Changing an antibody Fv against a bacterial Holliday junction resolvase

The starting design is an antibody Fv whose heavy chain (HC) and light chain (LC) loops lie across a helix and a neighbouring strand of a bacterial Holliday junction resolvase. All structures and outcomes here are computed, and no experiment backs them.

Target: MVNGKQKGSAGERELAGKLREHGFTARRSQQFCGAAGDSDVLCTELAEYHIECKRVEKLNVDNAMDQSLRDCKDKTPIVCHRRNHKPWLVTMYLEDWLKLVKNER

Starting design: VH: EVQLVESGGGLVQPGGSLRLSCAASGFTVYSYAIHWVRQAPGKGLEWVAAISPLFGLIYYADSVKGRFTISADTSKNTAYLQMNSLRAEDTAVYYCSRIVEGEDGDVWGQGTLVTVSS VL: DIQMTQSPSSLSASVGDRVTITCRASQDVYDAVAWYQQKPGKAPKLLIYSADTLESGVPSRFSGSRSGTDFTLTISSLQPEDFATYYCQQLVDYPYTFGQGTKVEIK

Co-folded model of the target and the binder:
Amino acid sequence: MVNGKQKGSAGERELAGKLREHGFTARRSQQFCGAAGDSDVLCTELAEYHIECKRVEKLNVDNAMDQSLRDCKDKTPIVCHRRNHKPWLVTMYLEDWLKLVKNER
Amino acid sequence: EVQLVESGGGLVQPGGSLRLSCAASGFTVYSYAIHWVRQAPGKGLEWVAAISPLFGLIYYADSVKGRFTISADTSKNTAYLQMNSLRAEDTAVYYCSRIVEGEDGDVWGQGTLVTVSS
Amino acid sequence: DIQMTQSPSSLSASVGDRVTITCRASQDVYDAVAWYQQKPGKAPKLLIYSADTLESGVPSRFSGSRSGTDFTLTISSLQPEDFATYYCQQLVDYPYTFGQGTKVEIK
């Protein structure tokens, strides 16, 4: 039986490891003593993004994106999320995704 | 089935060059970091270099920087390690690896031996 | 570069013994440490990732733990197939350095 706090940190370690698999420099954020507003996962190569990590079977994507937007300051808000036995997904606002598509040209 | 197969090892004189290949199957080299790790006879593992082709990331250990070049050819699904100005201390079995942190397990080749000797 | 100092460099043990191998990082590596087993003539095999998480198919007699920058691999009851060399590796920053290894031999 795993408490909710321990389950959340396991998801962040899982995401950090996935990013490292692709060659990124990533780790879970050290949120000590109530520090707020930092990404759940820190990734040097993705420093312009605010990453919220959700490891849940049922995600309210709007609430998760609202949380990411509240906390992102001047960074681009995204949510990285995964259900058991499914691949990781990233949710972002359409306009942010369109900026990426345009820059690939 | 995910596999990595090294090739290109052999005997070479000091100051010589050799190119190692790491052929991948079951996944695309383009999307992942591929690492070279070497092991001198009777010695421990030494990380050598990594490439992440999609993101343009390349890293080297100080011991090989300037002498070794890591690259990838995505059309052949193969990573390479070009080794120049070889020294006796470069003698080792060279492994390529896709380091995995998770349920899928790590992937290593069986290694290719490079011997640098007069 | 982050140095991983592994101890002991070798040990002799009997089947059934509890074996403990330690690895100390020269700076904070958080929980980004892996442990590998290597048998002669073979590639390394992942045992533990994220400091304490057992890889699929690895026997439960293997465990990992972390205290600050000190990491421990424990084999609770050594089996004949466990005679091998063990390595830690940090995965927090390049170069992804290994410890120098611990050879576990039969007494």

Numbering runs sequentially along each chain rather than following an antibody scheme. Binder residues are marked HC or LC, and unmarked residues belong to the target.

The HC surrounds the end of the helix. In CDR-H1, HC Tyr32 rests on Glu21 and HC Ala33 makes a backbone-to-backbone hydrogen bond with it, while CDR-H2 covers His22, Gly23 and Phe24. From CDR-H3, HC Glu101 pairs with Arg20 and HC Glu103 with Arg82. LC Asp31 and LC Asp52 form salt bridges with Arg13, and LC Tyr30 lies against Arg27 and Gln30. Each trial makes one or more swaps in the best design so far, called the parent.

Trial 1. The swaps are HC tyrosine 32 to histidine, HC tyrosine 59 to threonine and LC aspartate 52 to serine. The old residues respectively rest on Glu21, graze Gly23, Thr25 and Glu45, and pair with Arg13. The variant is a far poorer predicted binder, with no reliable placement on the target. Losing a salt bridge while shrinking both rings may remove too much support, but no swap can be singled out.

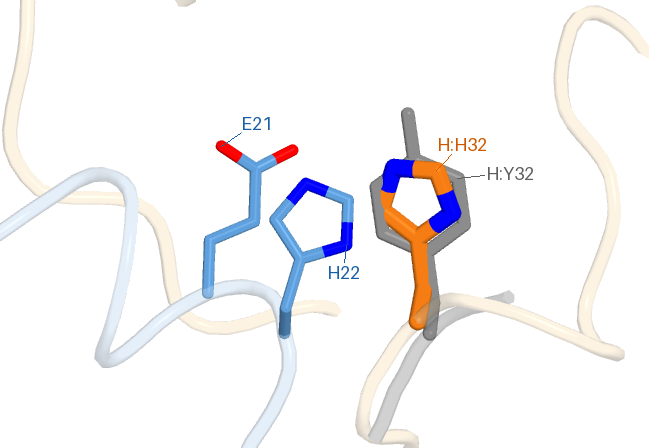
HC tyrosine 32 to histidine beside Glu21 and His22, with the old side chain gray, the new one orange and target residues blue. Here and below, any dashes link polar atoms that lie close in one sampled model; only those that persist from model to model count as bonds in the text.

Trial 2. LC tyrosine 30 to aspartate replaces the CDR-L1 ring that lies against Arg27 and Gln30. This design comes out ahead in the prediction and becomes the parent. LC Asp30 still touches Arg27, and now forms a salt bridge with Arg28 and a hydrogen bond to its backbone. LC Asp31 also pairs with Arg28, while LC Asp28 engages Arg27 and Gln30. A small acid probably suits this arginine-bearing strand better than a bulky neutral ring, and lets its neighbours settle in.

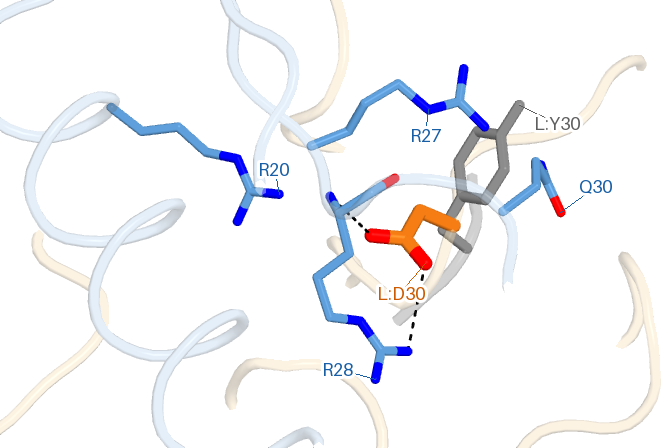
LC tyrosine 30 to aspartate near Arg27, Arg28 and Gln30.

Trial 3. Next come HC serine 52 to asparagine, HC glycine 102 to aspartate and HC aspartate 106 to methionine. Only the serine has a steady contact, a hydrogen bond to the His22 backbone. The result is superior by the score, so all three swaps are carried forward. HC Asn52 keeps that bond and also leans on His22, while HC Met106 makes no lasting contact. HC Asp102 pairs with Lys18 and bonds through its backbone to Glu21, despite the nearby like charge. HC Ile99 settles against Arg20 and Glu21 as HC Val100 and HC Glu101 give up contacts. A reseated CDR-H3 may explain the gain, though the credit belongs to the set.

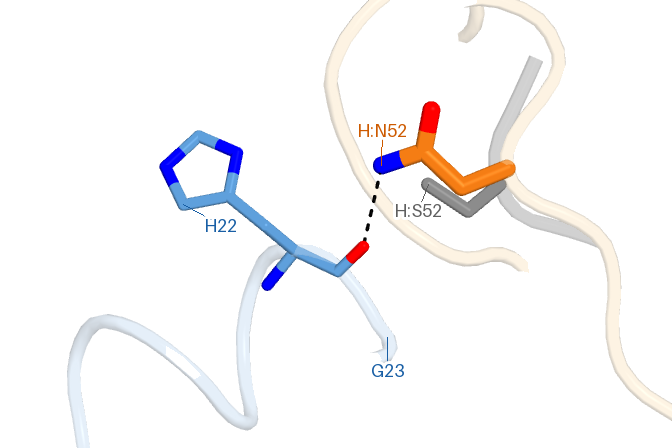
HC serine 52 to asparagine beside His22 and Gly23.

Trial 4. HC asparagine 52 to serine and HC aspartate 102 to glycine restore earlier residues, alongside HC methionine 106 to asparagine. In the parent, the first holds His22, the second Lys18 and Glu21, and the third nothing. The variant falls behind in the prediction. HC Ser52 keeps the hydrogen bond, but the Lys18 bridge and the HC Ile99 contacts disappear. CDR-H3 seems to slip back toward its former arrangement, and the parent stays.

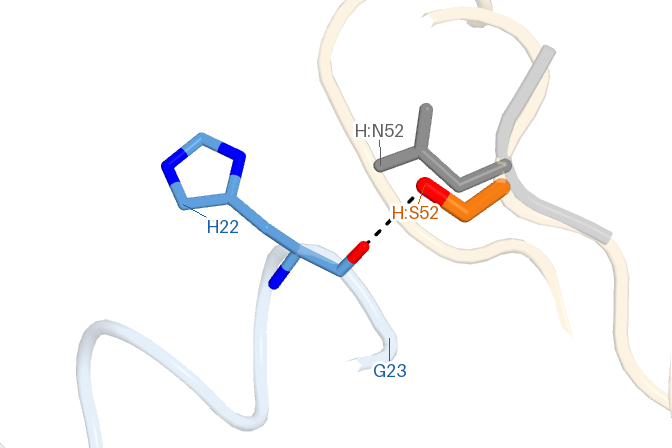
HC asparagine 52 to serine next to His22 and Gly23.

Trial 5. LC aspartate 28 to serine alters a residue that hydrogen-bonds to Gln30 and, through its backbone, to Arg27. The score is about the same, and the parent is retained. Serine keeps the backbone bond but loses Gln30, which suggests that the acidic side chain adds little here.

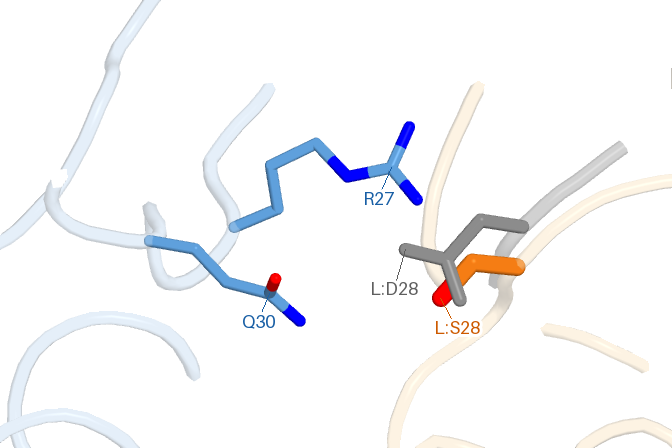
LC aspartate 28 to serine near Arg27 and Gln30.

Trial 6. LC threonine 53 to asparagine changes a CDR-L2 residue with no steady hold on the target. The prediction is essentially level, and the swap is not kept. Asparagine makes no lasting contact either, so the position probably lies outside the working interface.

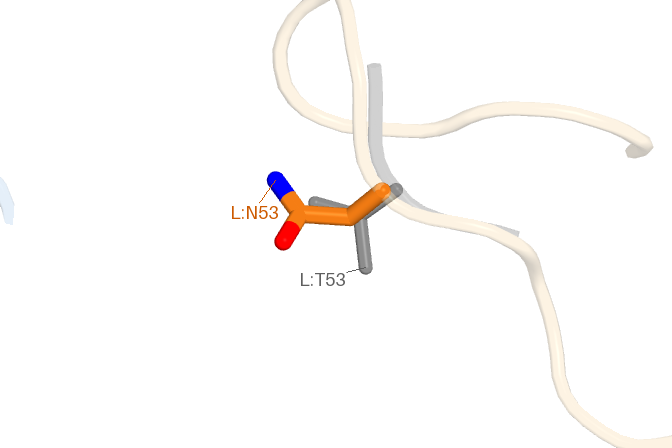
LC threonine 53 to asparagine, with no target residue near enough to draw.

Trial 7. This trial combines HC alanine 33 to leucine, HC isoleucine 99 to glutamate and HC glutamate 103 to lysine. The alanine bonds to the Glu21 backbone, the isoleucine lies against Arg20 and Glu21, and the glutamate only brushes Glu21. The combination is far inferior by the score and cannot be placed with confidence. Leucine may crowd the end of the helix, and an acid at HC 99 may repel Glu21.

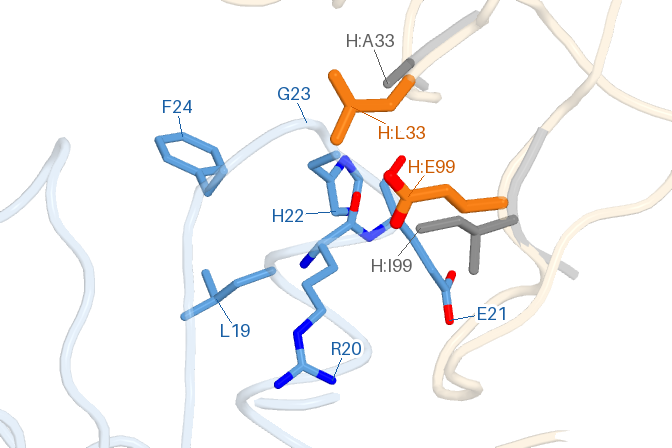
HC alanine 33 to leucine and HC isoleucine 99 to glutamate, overlaid on the parent's pose near Arg20, Glu21 and His22.

Trial 8. HC alanine 33 to serine adds a hydroxyl to the residue whose backbone bonds to that of Glu21. The variant is a poorer predicted binder. A hydrogen bond to the Glu21 backbone remains, but it no longer joins main chain to main chain, and HC Glu101 moves against Glu21. Even this small addition appears to disturb a close fit, so alanine stays.

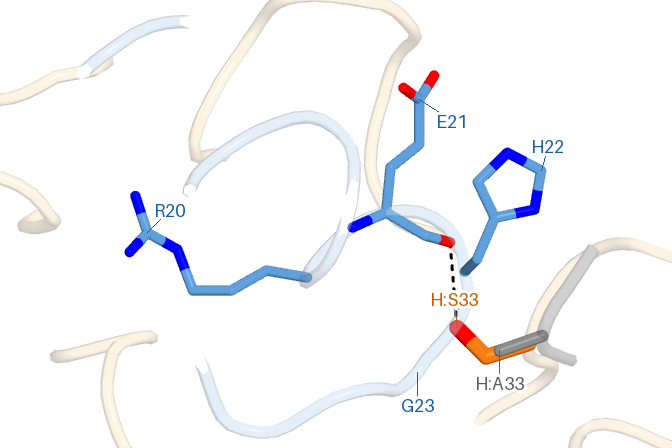
HC alanine 33 to serine beside Glu21 and His22.

Trial 9. The swaps are HC tyrosine 32 to phenylalanine, HC tyrosine 59 to glutamate and HC isoleucine 99 to glycine. These residues respectively cover Glu21 and His22, hydrogen-bond to Glu45, and cover Arg20 and Glu21. The design comes out far behind in the prediction, without a dependable pose. Glycine strips a side chain from the helix contact and glutamate would face the like-charged Glu45, so either could be responsible.

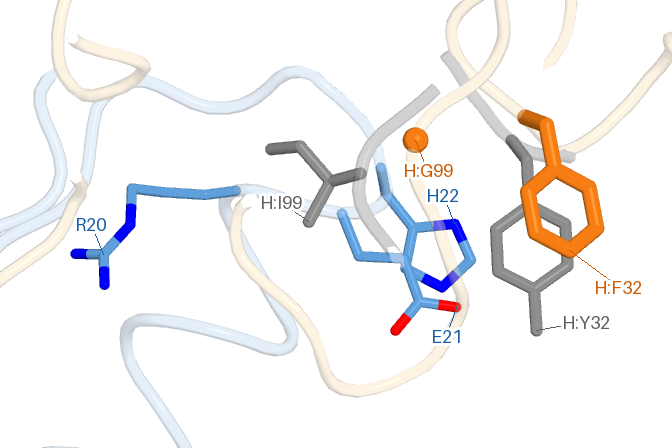
HC tyrosine 32 to phenylalanine and HC isoleucine 99 to glycine near Arg20, Glu21 and His22.

Trial 10. HC tyrosine 32 to lysine and HC alanine 33 to lysine accompany LC aspartate 28 to tyrosine. The HC pair sits at Glu21 and His22, and the aspartate bonds to Arg27 and Gln30. A far poorer predicted binder results, and its position on the target is unresolved. Lysine might seem a natural partner for Glu21, but its length probably cannot fit where the backbones meet. The other swaps may contribute too.

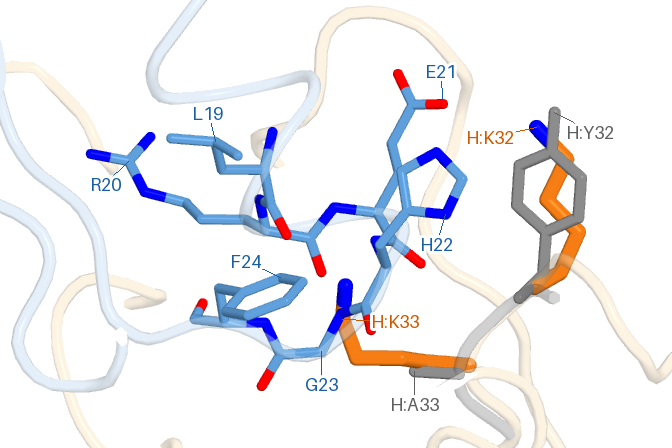
HC alanine 33 to lysine and HC tyrosine 32 to lysine, overlaid on the parent's pose around Glu21 and His22.

Trial 11. HC aspartate 102 to lysine reverses the charge that pairs with Lys18. With it come LC aspartate 93 to histidine, against Thr25, and LC tyrosine 94 to serine, where the ring touches Gly23 and bonds to its backbone. By the score, this variant is inferior. LC His93 still meets Thr25, but HC Lys102 and LC Ser94 have no steady contacts. Releasing Lys18 and Gly23 together plausibly accounts for the drop.

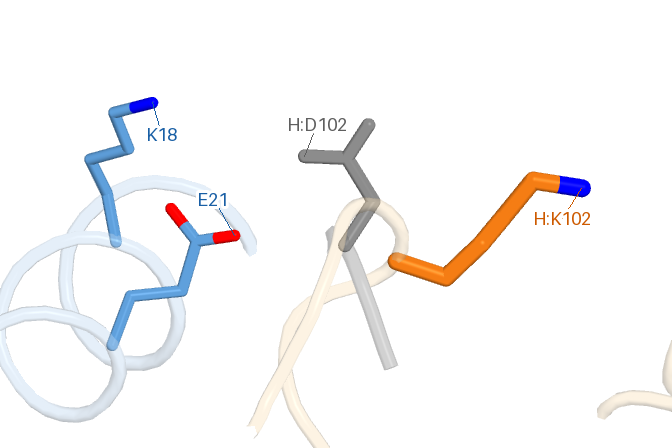
HC aspartate 102 to lysine near Lys18 and Glu21.

Trial 12. HC tyrosine 59 to histidine replaces the CDR-H2 residue that hydrogen-bonds to Glu45. The prediction hardly moves, and the parent stands. Histidine only skims Gly23 and Glu45, so the tyrosine's bond seems dispensable.

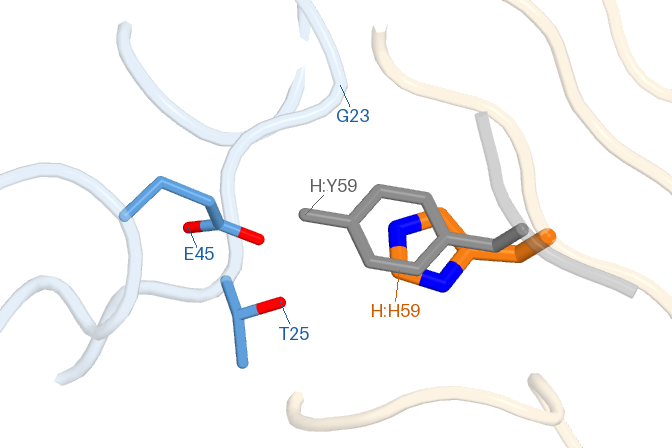
HC tyrosine 59 to histidine near Gly23, Thr25 and Glu45.

Trial 13. Here HC leucine 57 to proline, HC tyrosine 59 to phenylalanine and HC aspartate 102 to threonine are tried together. The leucine covers Gly23 and Phe24, the tyrosine bonds to Glu45, and the aspartate holds Lys18 and Glu21. The variant trails the parent in the prediction. Proline leaves Gly23 and Phe24, phenylalanine makes only glancing contacts, and threonine has no steady partner. HC Phe55 also loses His22. HC Glu101 moves toward Lys18, but apparently cannot make up for the lost packing and salt bridge.

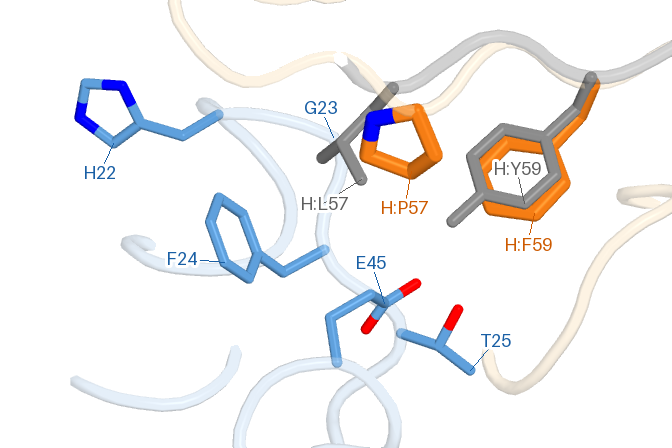
HC leucine 57 to proline and HC tyrosine 59 to phenylalanine near Gly23, Phe24 and Glu45.

Trial 14. HC tyrosine 32 to phenylalanine and HC alanine 33 to proline change the pair at Glu21 and His22, while LC leucine 91 to isoleucine changes a residue whose backbone bonds to Arg20. The outcome is a poorer predicted binder. The LC bond survives, but both new HC residues touch His22 and lose Glu21, which HC Glu101 now approaches with its like charge. Proline has no backbone NH to donate, a likely reason that the main-chain bond disappears.

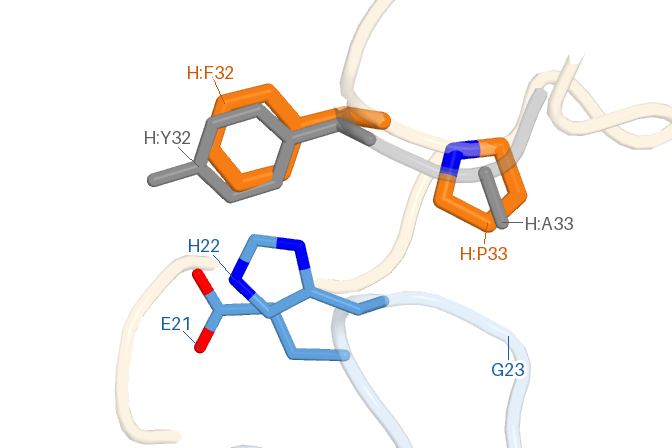
HC alanine 33 to proline and HC tyrosine 32 to phenylalanine beside Glu21, His22 and Gly23.

Trial 15. The swaps are HC isoleucine 99 to histidine, HC glutamate 101 to asparagine and LC alanine 32 to glutamate. The isoleucine rests on Arg20 and Glu21, the glutamate grazes Lys18 and Glu21, and the alanine grazes Arg20. The design is far inferior by the score. Yet HC His99 keeps its packing and bonds to the Arg20 backbone, and LC Glu32 gains a salt bridge with Arg20. HC Asp102 loses its bond to Glu21, but the contacts do not explain so large a fall.

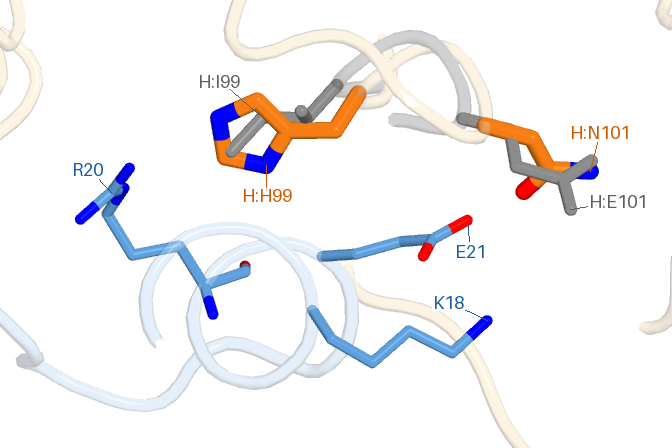
HC isoleucine 99 to histidine and HC glutamate 101 to asparagine near Lys18, Arg20 and Glu21.

Trial 16. CDR-H2 takes HC asparagine 52 to serine, HC leucine 57 to methionine and HC tyrosine 59 to phenylalanine. The old residues meet His22, the Gly23–Phe24 stretch and Glu45, respectively. Variant and parent score about evenly, so the parent remains. Serine keeps the His22 backbone bond, methionine covers Gly23 and Phe24 and reaches Glu45, and phenylalanine loses the hydrogen bond. This suggests that asparagine is not the main source of the gain in trial 3, although methionine could be compensating.

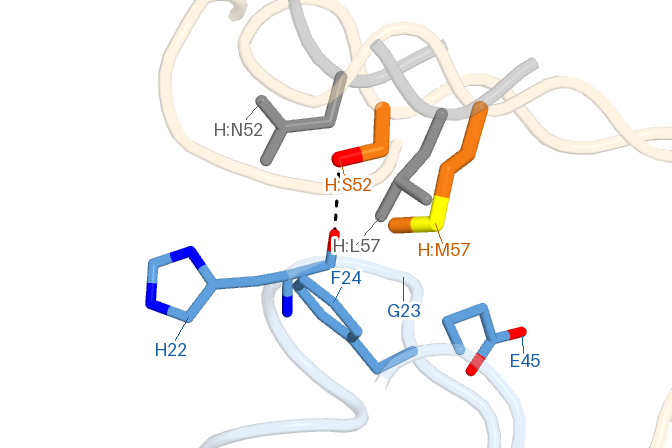
HC leucine 57 to methionine and HC asparagine 52 to serine near His22, Gly23, Phe24 and Glu45.

Trial 17. HC alanine 33 to arginine is made alone, at the backbone link to Glu21. The variant lands far behind in the prediction, and no trustworthy pose emerges. There is probably no room for so large a side chain, however well its charge complements Glu21.

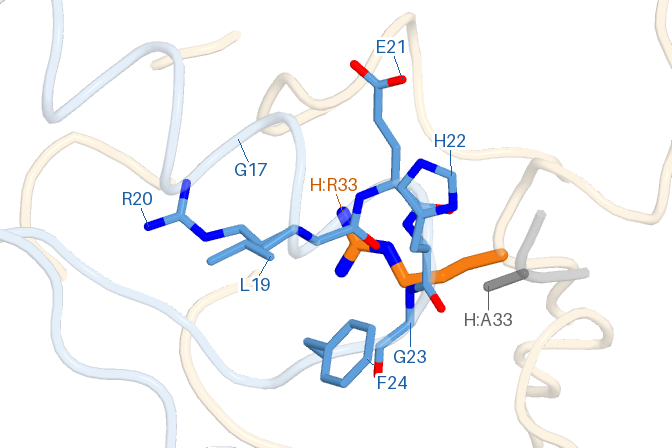
HC alanine 33 to arginine, overlaid on the parent's pose near Arg20, Glu21 and His22.

Trial 18. HC serine 31 to threonine adds a methyl group to a residue that bonds to His22 through its backbone. The score is practically unchanged, and the swap is left out. The bond persists, as expected for a contact that does not use the side chain.

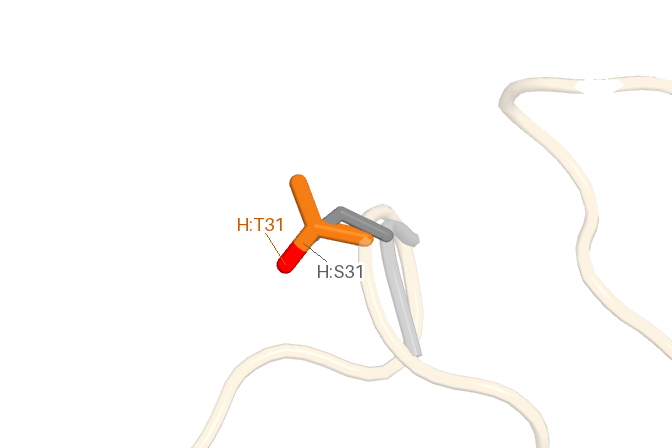
HC serine 31 to threonine, with no target residue close enough to be drawn.

The best design is the one from trial 3, carrying LC tyrosine 30 to aspartate, HC serine 52 to asparagine, HC glycine 102 to aspartate and HC aspartate 106 to methionine. It is a far better predicted binder than the start, and its modelled interface is moderately confident.

Final design: VH: EVQLVESGGGLVQPGGSLRLSCAASGFTVYSYAIHWVRQAPGKGLEWVAAINPLFGLIYYADSVKGRFTISADTSKNTAYLQMNSLRAEDTAVYYCSRIVEDEDGMVWGQGTLVTVSS VL: DIQMTQSPSSLSASVGDRVTITCRASQDVDDAVAWYQQKPGKAPKLLIYSADTLESGVPSRFSGSRSGTDFTLTISSLQPEDFATYYCQQLVDYPYTFGQGTKVEIK

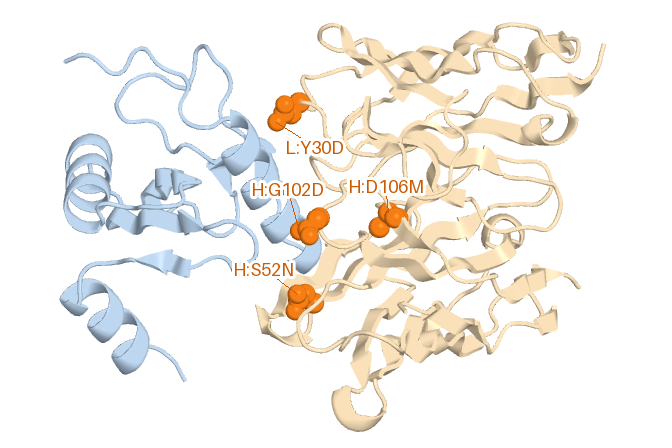
The whole final complex, with the target pale blue, the binder pale orange and side chains that differ from the start as orange spheres.

Against this target, the predictions favor a close fit at the end of the helix, flanked by acids that meet basic residues. HC 33 needs alanine for its backbone bond to Glu21: serine alone does worse, and arginine alone far worse. LC Asp30 is the one gain traced to a single swap, and it works with LC Asp31 to cover Arg28 and Arg13. HC Asp102 pairs with Lys18 and HC Asp104 with Arg20. Every variant losing HC Asp102 falls behind, though always with other swaps present.

Evidence from combined swaps also favors keeping HC Tyr32 and HC Ile99 against Glu21, a long nonpolar side chain at HC 57 over Gly23 and Phe24, and LC Tyr94 at Gly23. HC 31, LC 28 and LC 53 tolerate the small polar replacements tried, HC 52 appears to accept serine or asparagine, and HC 59 can take another ring. The predictions argue against bulk or proline at HC 33, against giving up the Lys18 bridge, and against assuming that an added salt bridge will improve the whole interface.